# Fitting a minibinder to a YceI-like protein

The binder covers a largely hydrophobic patch on its target, a lipid/polyisoprenoid-binding YceI-like domain-containing protein. Two phenylalanine-bearing loops form much of this surface, along with neighboring strand residues and a polar stretch leading into a helix.

Target sequence: MIRPLIFALALLSPALYAQPVSYAINTDRTPITLSWHAFGGILSWANLDGVTGDVTLDPENEFSDRINVTIPVSTLVASNSLLTWQLKSDMFFDASRYPNIQFSSTRVVALSGGRFRVFGTLKVKDIQRPVILEATLEEHKMDESISLHATTAISRSAYHMDKFALVVDDRIAIKIEIQAIARSAS

Starting binder, 64 residues: MDALEYVLDLAREYMGDKKVDRIRKKALAKIKKSDDPEEVIRDAIIVILILILDAAAASDDDDD

In silico complex, binder last:
């Protein structure tokens, strides 16, 4: 007699769903440069460092991509020690009261050529403002690491940091280099 | 104005005449347009002193 052939439901393959990958920012590899001009053309600068945070990439849905970073103001070093002190004082960043700058993405948009536009919120002191970062992916090893650079600009007066506004430009240019390392699935 | 011109003359020792002439031109234009020219003068003096310190720090790297 012929037995009925039993086909068990064999279509369970959870490994076919691409999973979001989380990357931790490598705190040792995150230089940030702030720059601005005085008197319409004289460059000044400061550096920040010690950035912590996470990058999450979802290959199934880029709307779920997230970037969250925290920048310790204590790492700020400007072009001279008087300016370093001034920028950390209550004239500008007020580091003793507001020790961290924070950025959280709201949307990451892939562009052509490994470029990204990152929409988010930047918190400086107690003030939050929307910002847009232009990012370029420099190196991507799937499930291992990413390296990227990003640029943006902010209005310092929008964060109530407009001391010397008559002779120092309002626009602060920001350059960021980020390396992030994949978190293992643990 | 006398303090501003003094600081500008000091800046020539560190930044060269072209850069200082640009600073002076921009400062004078802002002073002329301002409802509070004394505030512009005080701010300019402070910022020029910061820029002098920048130039002095850079020359330490030159060693000579």
């Amino acid at each position: 007699m012929i037995r009925p052939l039993i086909f068990a439901l064999a279509l369970l393959s959870p490994a076919l769903y691409a999973q979001p990958v989380s990357y931790a920012i490598n705190t040792d590899r995150t230089p940030i440069t702030l720059s601005w001009h005085a008197f319409g053309g004289i460059l000044s600068w400061a550096n920040l460092d010690g950035v912590t945070g996470d990058v999450t990439l979802d290959p199934e849905n880029e709307f779920s991509d997230r970037i969250n970073v925290t920048i310790p103001v204590s790492t700020l070093v400007a072009s001279n020690s008087l300016l370093t002190w001034q920028l950390k004082s209550d004239m500008f960043f007020d580091a003793s009261r507001y020790p961290n700058i924070q950025f959280s993405s709201t949307r990451v948009v892939a562009l052509s050529g490994g470029r990204f536009r990152v929409f988010g919120t930047l918190k400086v002191k107690d003030i939050q403002r929307p910002v847009i970062l232009e990012a370029t992916l420099e190196e991507h090893k799937m499930d291992e690491s990413i390296s990227l650079h990003a640029t943006t600009a902010i209005s310092r007066s929008a964060y109530h940091m407009d001391k010397f506004a008559l002779v120092v430009d309002d626009r602060i240019a920001i350059k960021i280099e980020i390396q992030a390392i994949a978190r293992s699935a643990s | 104005m006398d303090a501003l011109e003094y600081v500008l003359d000091l800046a020539r020792e560190y930044m060269g005449d072209k850069k200082v002439d640009r600073i002076r031109k921009k400062a004078l234009a802002k002073i002329k347009k301002s409802d509070d020219p004394e505030e512009v003068i005080r701010d300019a003096i402070i910022v020029i002193l910061i820029l002098i310190l920048d130039a002095a720090a850079a020359s330490d790297d030159d060693d000579d």

The binder's second helix lies against target F39 and I42. Its third helix also meets those residues and extends to the target's F164–V168 loop and S79–L83 stretch. All structures and binding effects described here are predictions, and none has been measured. Each trial alters the parent sequence, meaning the best design up to that point.

## The two contact helices

What does V20A/K25R/K26R/L53A do to the starting binder?

The modelled interaction gets stronger, and this variant becomes the parent sequence. Binder R26 rests against target F39 as the lysine did, while A53 keeps target N80 but gives up L82. Binder positions 20 and 25 make no lasting contact. Elsewhere, binder R22 now reaches target G41 and I42, and binder I50 reaches L82. These additions may explain the gain, but no single substitution can be credited.

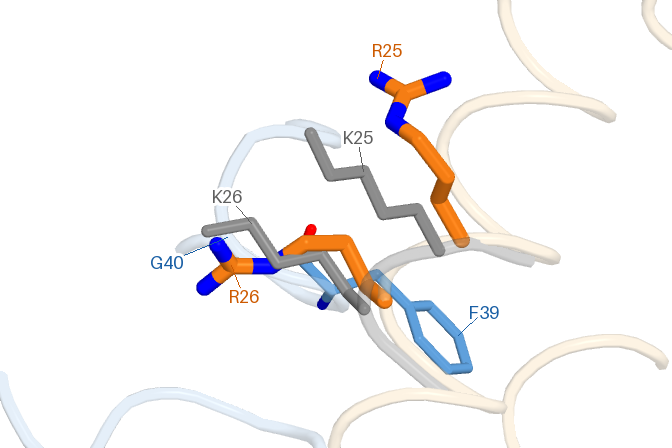
Binder K26R and K25R near target F39 and G40, with old side chains in gray, new ones in orange and target residues in blue. The close-ups each come from a single predicted structure, whose polar contacts are dashed; some don't hold up in repeat predictions, and the text doesn't count them.

How does I46V/L51Y fare?

It ranks worse. Binder V46 still touches target F164. Y51 keeps the leucine's contacts with target F39 and I42, adds A38, and hydrogen-bonds to S44 and the I42 backbone. Binder K30 gains target V167, while R22 loses target G41. The added contacts do not explain the decline, though burying a larger, more polar side chain may cost more than its hydrogen bonds return.

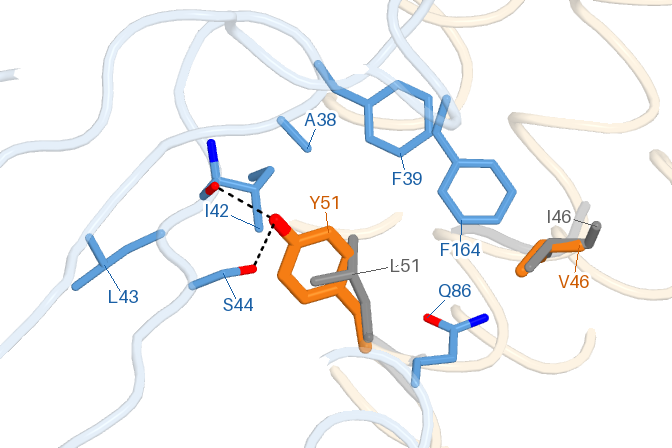
Binder L51Y and I46V with target A38, F39, I42, S44 and F164.

What happens with R26K/V47F?

The modelled interaction gets weaker. Binder position 26 stays against target F39. Binder V47 sits between the two target loops, touching F39, F164, V167 and V168; phenylalanine there gains A38 but loses V167, and binder K30 picks up target L166. The ring may be too bulky for this space, although the lysine could also contribute.

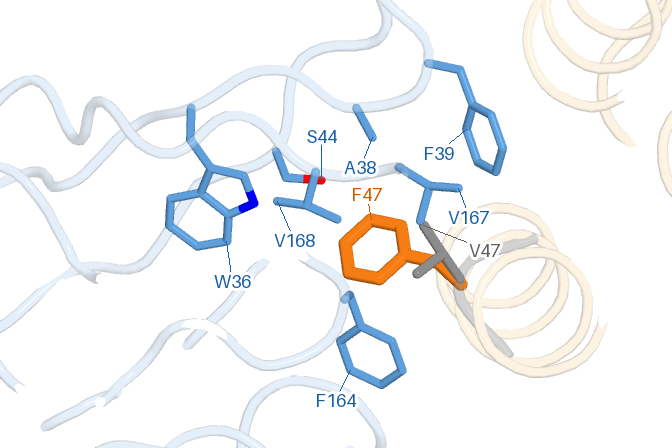
Binder V47F among target A38, F39, F164, V167 and V168.

Where does I23T/K30I/I48L/A53H rank?

It ranks far worse than the parent sequence. Binder T23 still meets target F39 and I42, L48 meets F39, and H53 meets N80. Binder I30 settles against target L166 and V167, where lysine only grazed L166, but binder R22 loses target G41 and I42. That loss, or threonine's hydroxyl beside hydrophobic target residues, may be responsible.

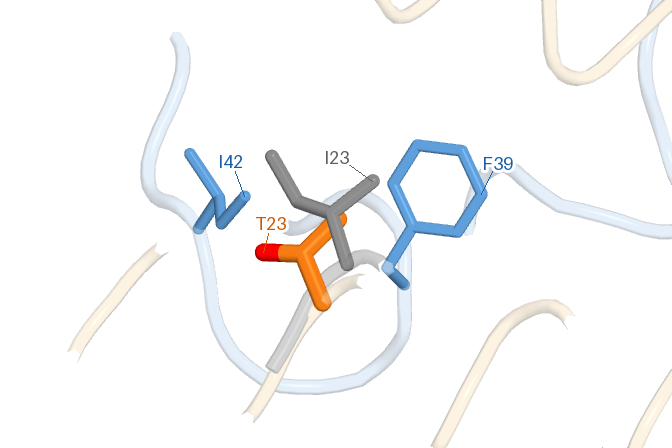
Binder I23T beside target F39 and I42.

## Around target F39 and F164

What is the effect of K19M/V47E?

The design ranks far worse, and the binder can no longer be placed reliably on the target. In the parent sequence, K19 touches target I42 and V47 is surrounded by hydrophobic target side chains. Glutamate is the likelier problem, since taking a charge out of water without a partner is costly.

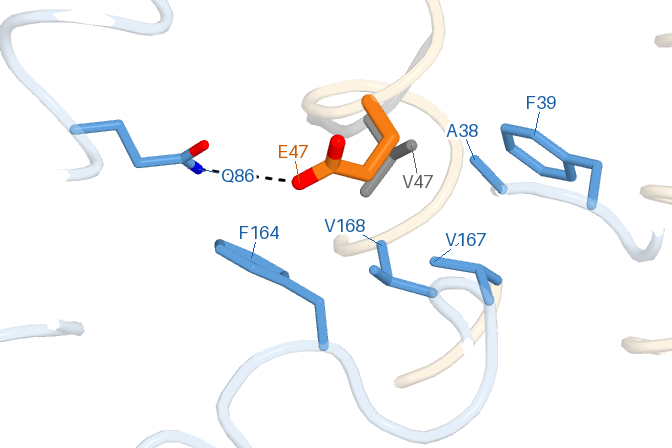
Binder V47E with target F39, F164, V167 and V168.

How does the binder respond to I23N/R26Q/I46E/A53L?

It ranks far worse, with a bound arrangement too uncertain to yield new contacts. The replaced binder residues span the interface: I23 and R26 meet target F39, I46 meets F164, and A53 meets N80. Exchanging two isoleucines for an amide and an acid plausibly undermines packing against both phenylalanines.

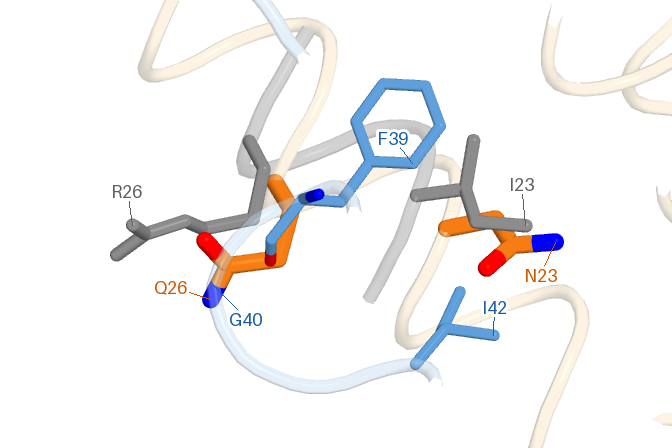
Binder I23N and R26Q with target F39, G40 and I42.

What comes of V47E/L51R?

This pair ranks far worse and leaves no trustworthy model of the complex. Binder V47 and L51 normally both contact target F39, with L51 also covering I42. Although the new charges are opposite, each would face a mostly nonpolar surface, which probably cannot compensate for the water they shed.

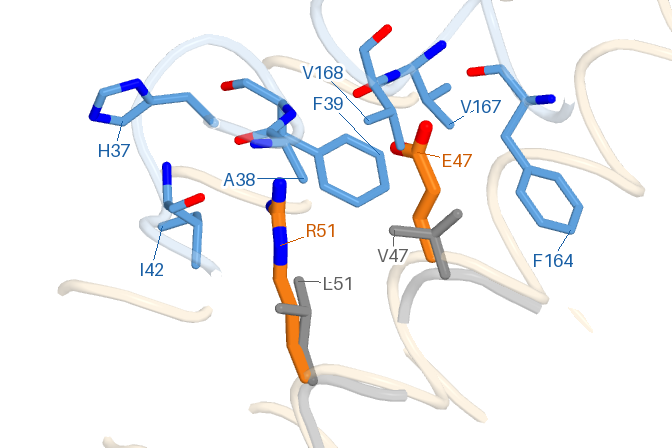
Binder V47E and L51R, laid onto the parent sequence's pose, with target F39, I42, F164, V167 and V168.

How does K30L/I46T compare?

It ranks better, and both substitutions pass into the parent sequence. Binder K30 only brushed target L166, whereas L30 lies against V167, pairing two hydrophobic side chains. Binder T46 preserves the contact with target F164 using a smaller, more polar group. The leucine contact is a plausible source of the gain, but neither substitution is tested alone.

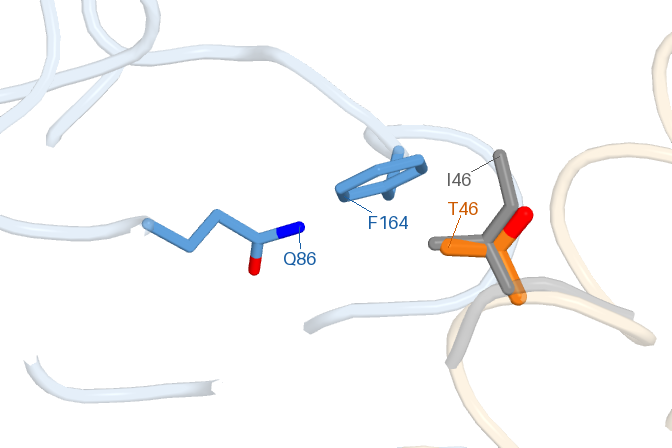
Binder I46T beside target Q86 and F164.

## The target's N80 region and the neighboring loops

What does I50V/A57K change?

The ranking stays about level, so the parent sequence is kept. Like isoleucine, binder V50 touches target L82 and L83 and makes a backbone hydrogen bond to N80. Binder K57 contacts target N80, which alanine only skimmed, while binder A27 and E39 lose target F39 and L166, respectively. These shifts may be minor or may offset one another.

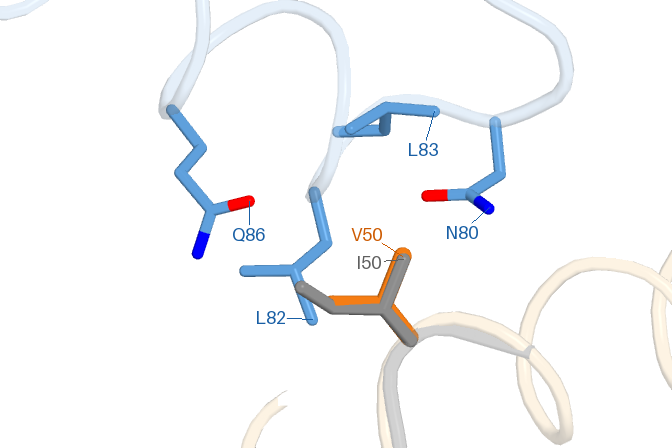
Binder I50V with target N80, L82, L83 and Q86.

And what about I50V/D64N?

The modelled interaction is essentially unchanged, and neither substitution is retained. Binder V50 again preserves the contacts with target N80, L82 and L83. Position 64, at the binder's tail, has no consistent target contact with either side chain. Isoleucine's extra carbon at position 50 appears dispensable.

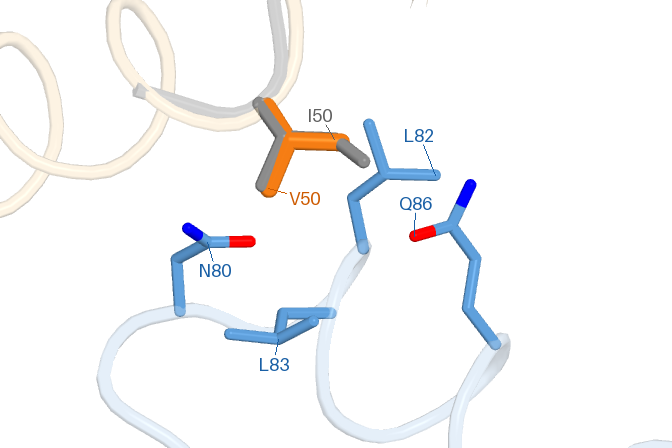
Binder I50V beside target N80, L82, L83 and Q86.

What follows from K19E/R26K/T46I/V47Q?

The modelled interaction weakens. Each substituted binder residue keeps its target partners: I42 for E19, F39 for K26, F164 for I46, and the hydrophobic cluster between the loops for Q47. Binder A27 does lose target F39. Glutamine may fit poorly because its amide needs hydrogen-bond partners that those hydrophobic side chains cannot supply.

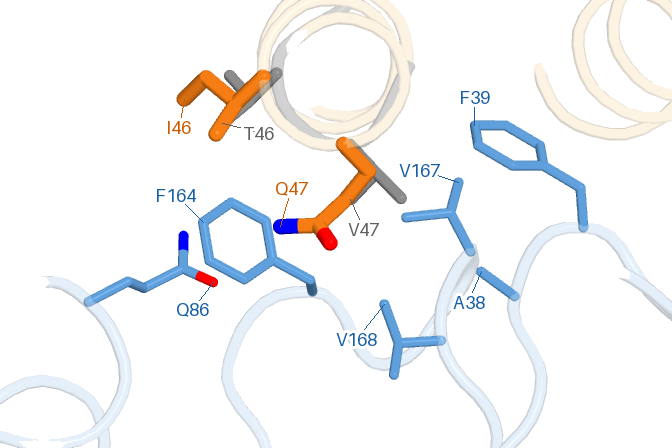
Binder V47Q and T46I among target F39, F164, V167 and V168.

How does R22T/R26M/I50N/D54Y turn out?

It ranks far worse, and the binder's position becomes uncertain. In the parent sequence, R22 hydrogen-bonds to the backbone of target G40, and D54 to target S79 and N80. Binder R26 lies against target F39, and I50 against L82 and L83. Disturbing polar anchors and hydrophobic packing together probably removes too much support.

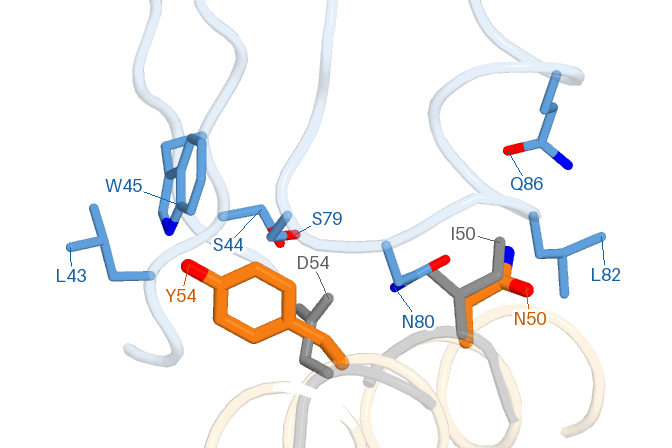
Binder D54Y and I50N, laid onto the parent sequence's pose, with target S44, S79, N80 and L82.

What is the result of R22M/D43F/I50W/L51S?

The modelled interaction gets much weaker. Binder W50 keeps its old partners, reaches target F164 and V168, and hydrogen-bonds to Q86. Binder F43 adds target K163, and R26 bonds to the F39 backbone. However, binder M22 retains only target I42, S51 loses F39 and scarcely reaches I42, and binder E39 leaves target L166. The new contacts apparently cannot replace the lost coverage of target F39–I42, and tryptophan may also crowd the interface.

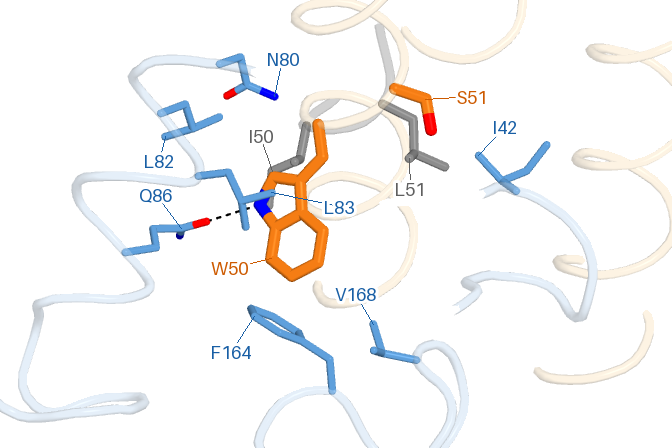
Binder I50W and L51S with target I42, N80, L82, L83, Q86, F164 and V168.

Where does K19D/I50V leave the design?

It ranks about the same, and the parent sequence stands. Binder D19 still touches target I42, and V50 keeps target N80, L82 and L83. Since the other I50V trials also hold level, a positive charge at binder position 19 seems unnecessary.

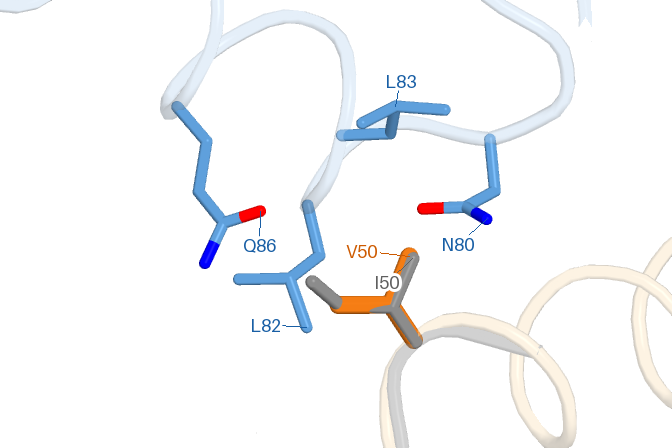
Binder I50V near target N80, L82, L83 and Q86.

## The center and margins of the interface

What does R22L/A27V/I48D/A53H do?

This variant ranks worse. Binder L22 stays against target G41 and I42 but lacks arginine's hydrogen bond to G40. Binder V27 and D48 both remain in contact with target F39, and H53 adds target L82 to N80. The missing bond and the acid beside an aromatic ring are both plausible costs.

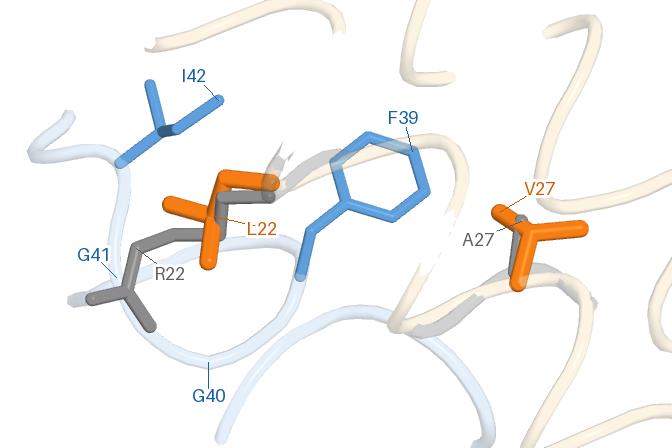
Binder R22L and A27V with target F39, G40, G41 and I42.

How does R26K/T46I/V47L/I50L perform?

It ranks far worse. All the substituted residues keep their target partners, and only the contact between binder E39 and target L166 disappears, so the contacts explain little. Shape may matter: valine and isoleucine branch next to the backbone, while leucine branches farther out and could fit less well at binder positions 47 and 50. The reversions at 26 and 46 may contribute too.

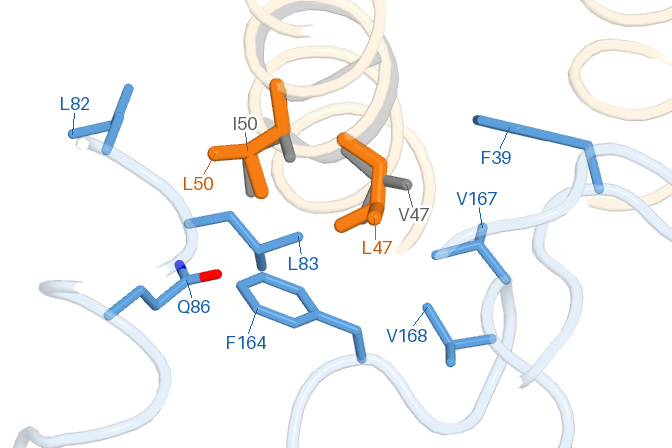
Binder V47L and I50L among target F39, L82, L83, F164, V167 and V168.

What happens under R22E/R26K/V47Q/A58S?

The modelled interaction becomes much weaker. Binder E22 loses arginine's hold on target G40, G41 and I42. Binder K26 remains against target F39, Q47 keeps valine's hydrophobic neighbors, and position 58 stays clear of the target. Losing the contacts at 22 may compound the cost of a polar residue at 47.

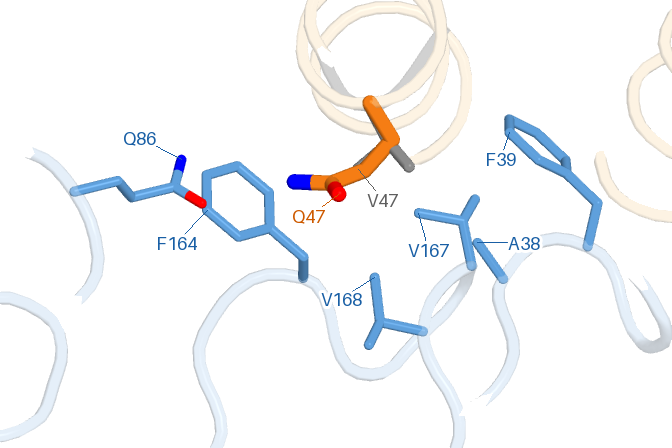
Binder V47Q with target F39, F164, V167 and V168.

What is the effect of Y6S/I31V?

The ranking hardly moves, and the parent sequence is kept. Neither binder position 6, in the first helix, nor 31, in the second, engages the target consistently before or after. Binder E39 loses target L166, suggesting that this contact matters little.

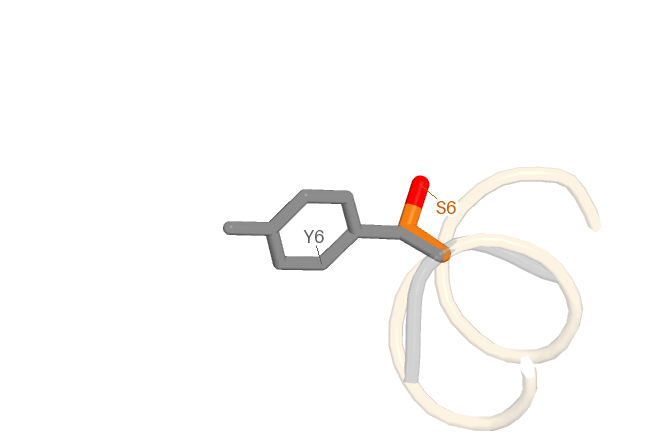
Binder Y6S, with no target residue near enough to be drawn.

## The interface as a whole

The best design overall carries V20A/K25R/K26R/L53A together with K30L/I46T, and it ranks better than the starting binder.

Final sequence: MDALEYVLDLAREYMGDKKADRIRRRALALIKKSDDPEEVIRDAITVILILIADAAAASDDDDD

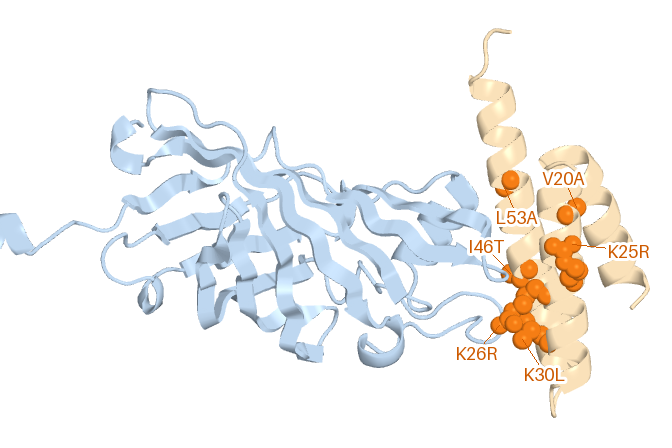
The final complex, with the target in pale blue, the binder in pale orange and side chains that differ from the start as orange spheres.

What does this target want from a binder?

The predictions favor a closely fitted hydrophobic center. Binder V47 bridges target F39 and the F164–V168 loop, while I23, I48 and L51 surround F39, with I23 and L51 also covering I42. Isoleucine or valine at binder position 50 suits target L82 and L83.

Around that center, the favored design has binder R22 hydrogen-bonding to the target G40 backbone and D54 to target S79 and N80. It also places binder R26 against target F39, L30 against V167, T46 against F164 and a small A53 beside N80. Binder positions 6, 19, 31, 57 and 64 appear more tolerant.

The predictions disfavor charged or polar replacements at binder positions 23, 47, 48, 50 and 51, as well as the loss of R22. Even hydrophobic alternatives, namely phenylalanine or leucine at 47 and leucine or tryptophan at 50, appear only in designs that rank worse. Because every trial combines substitutions, these preferences are inferences, but together they favor preserving side-chain shape and existing hydrogen bonds over adding bulk to reach more of the target.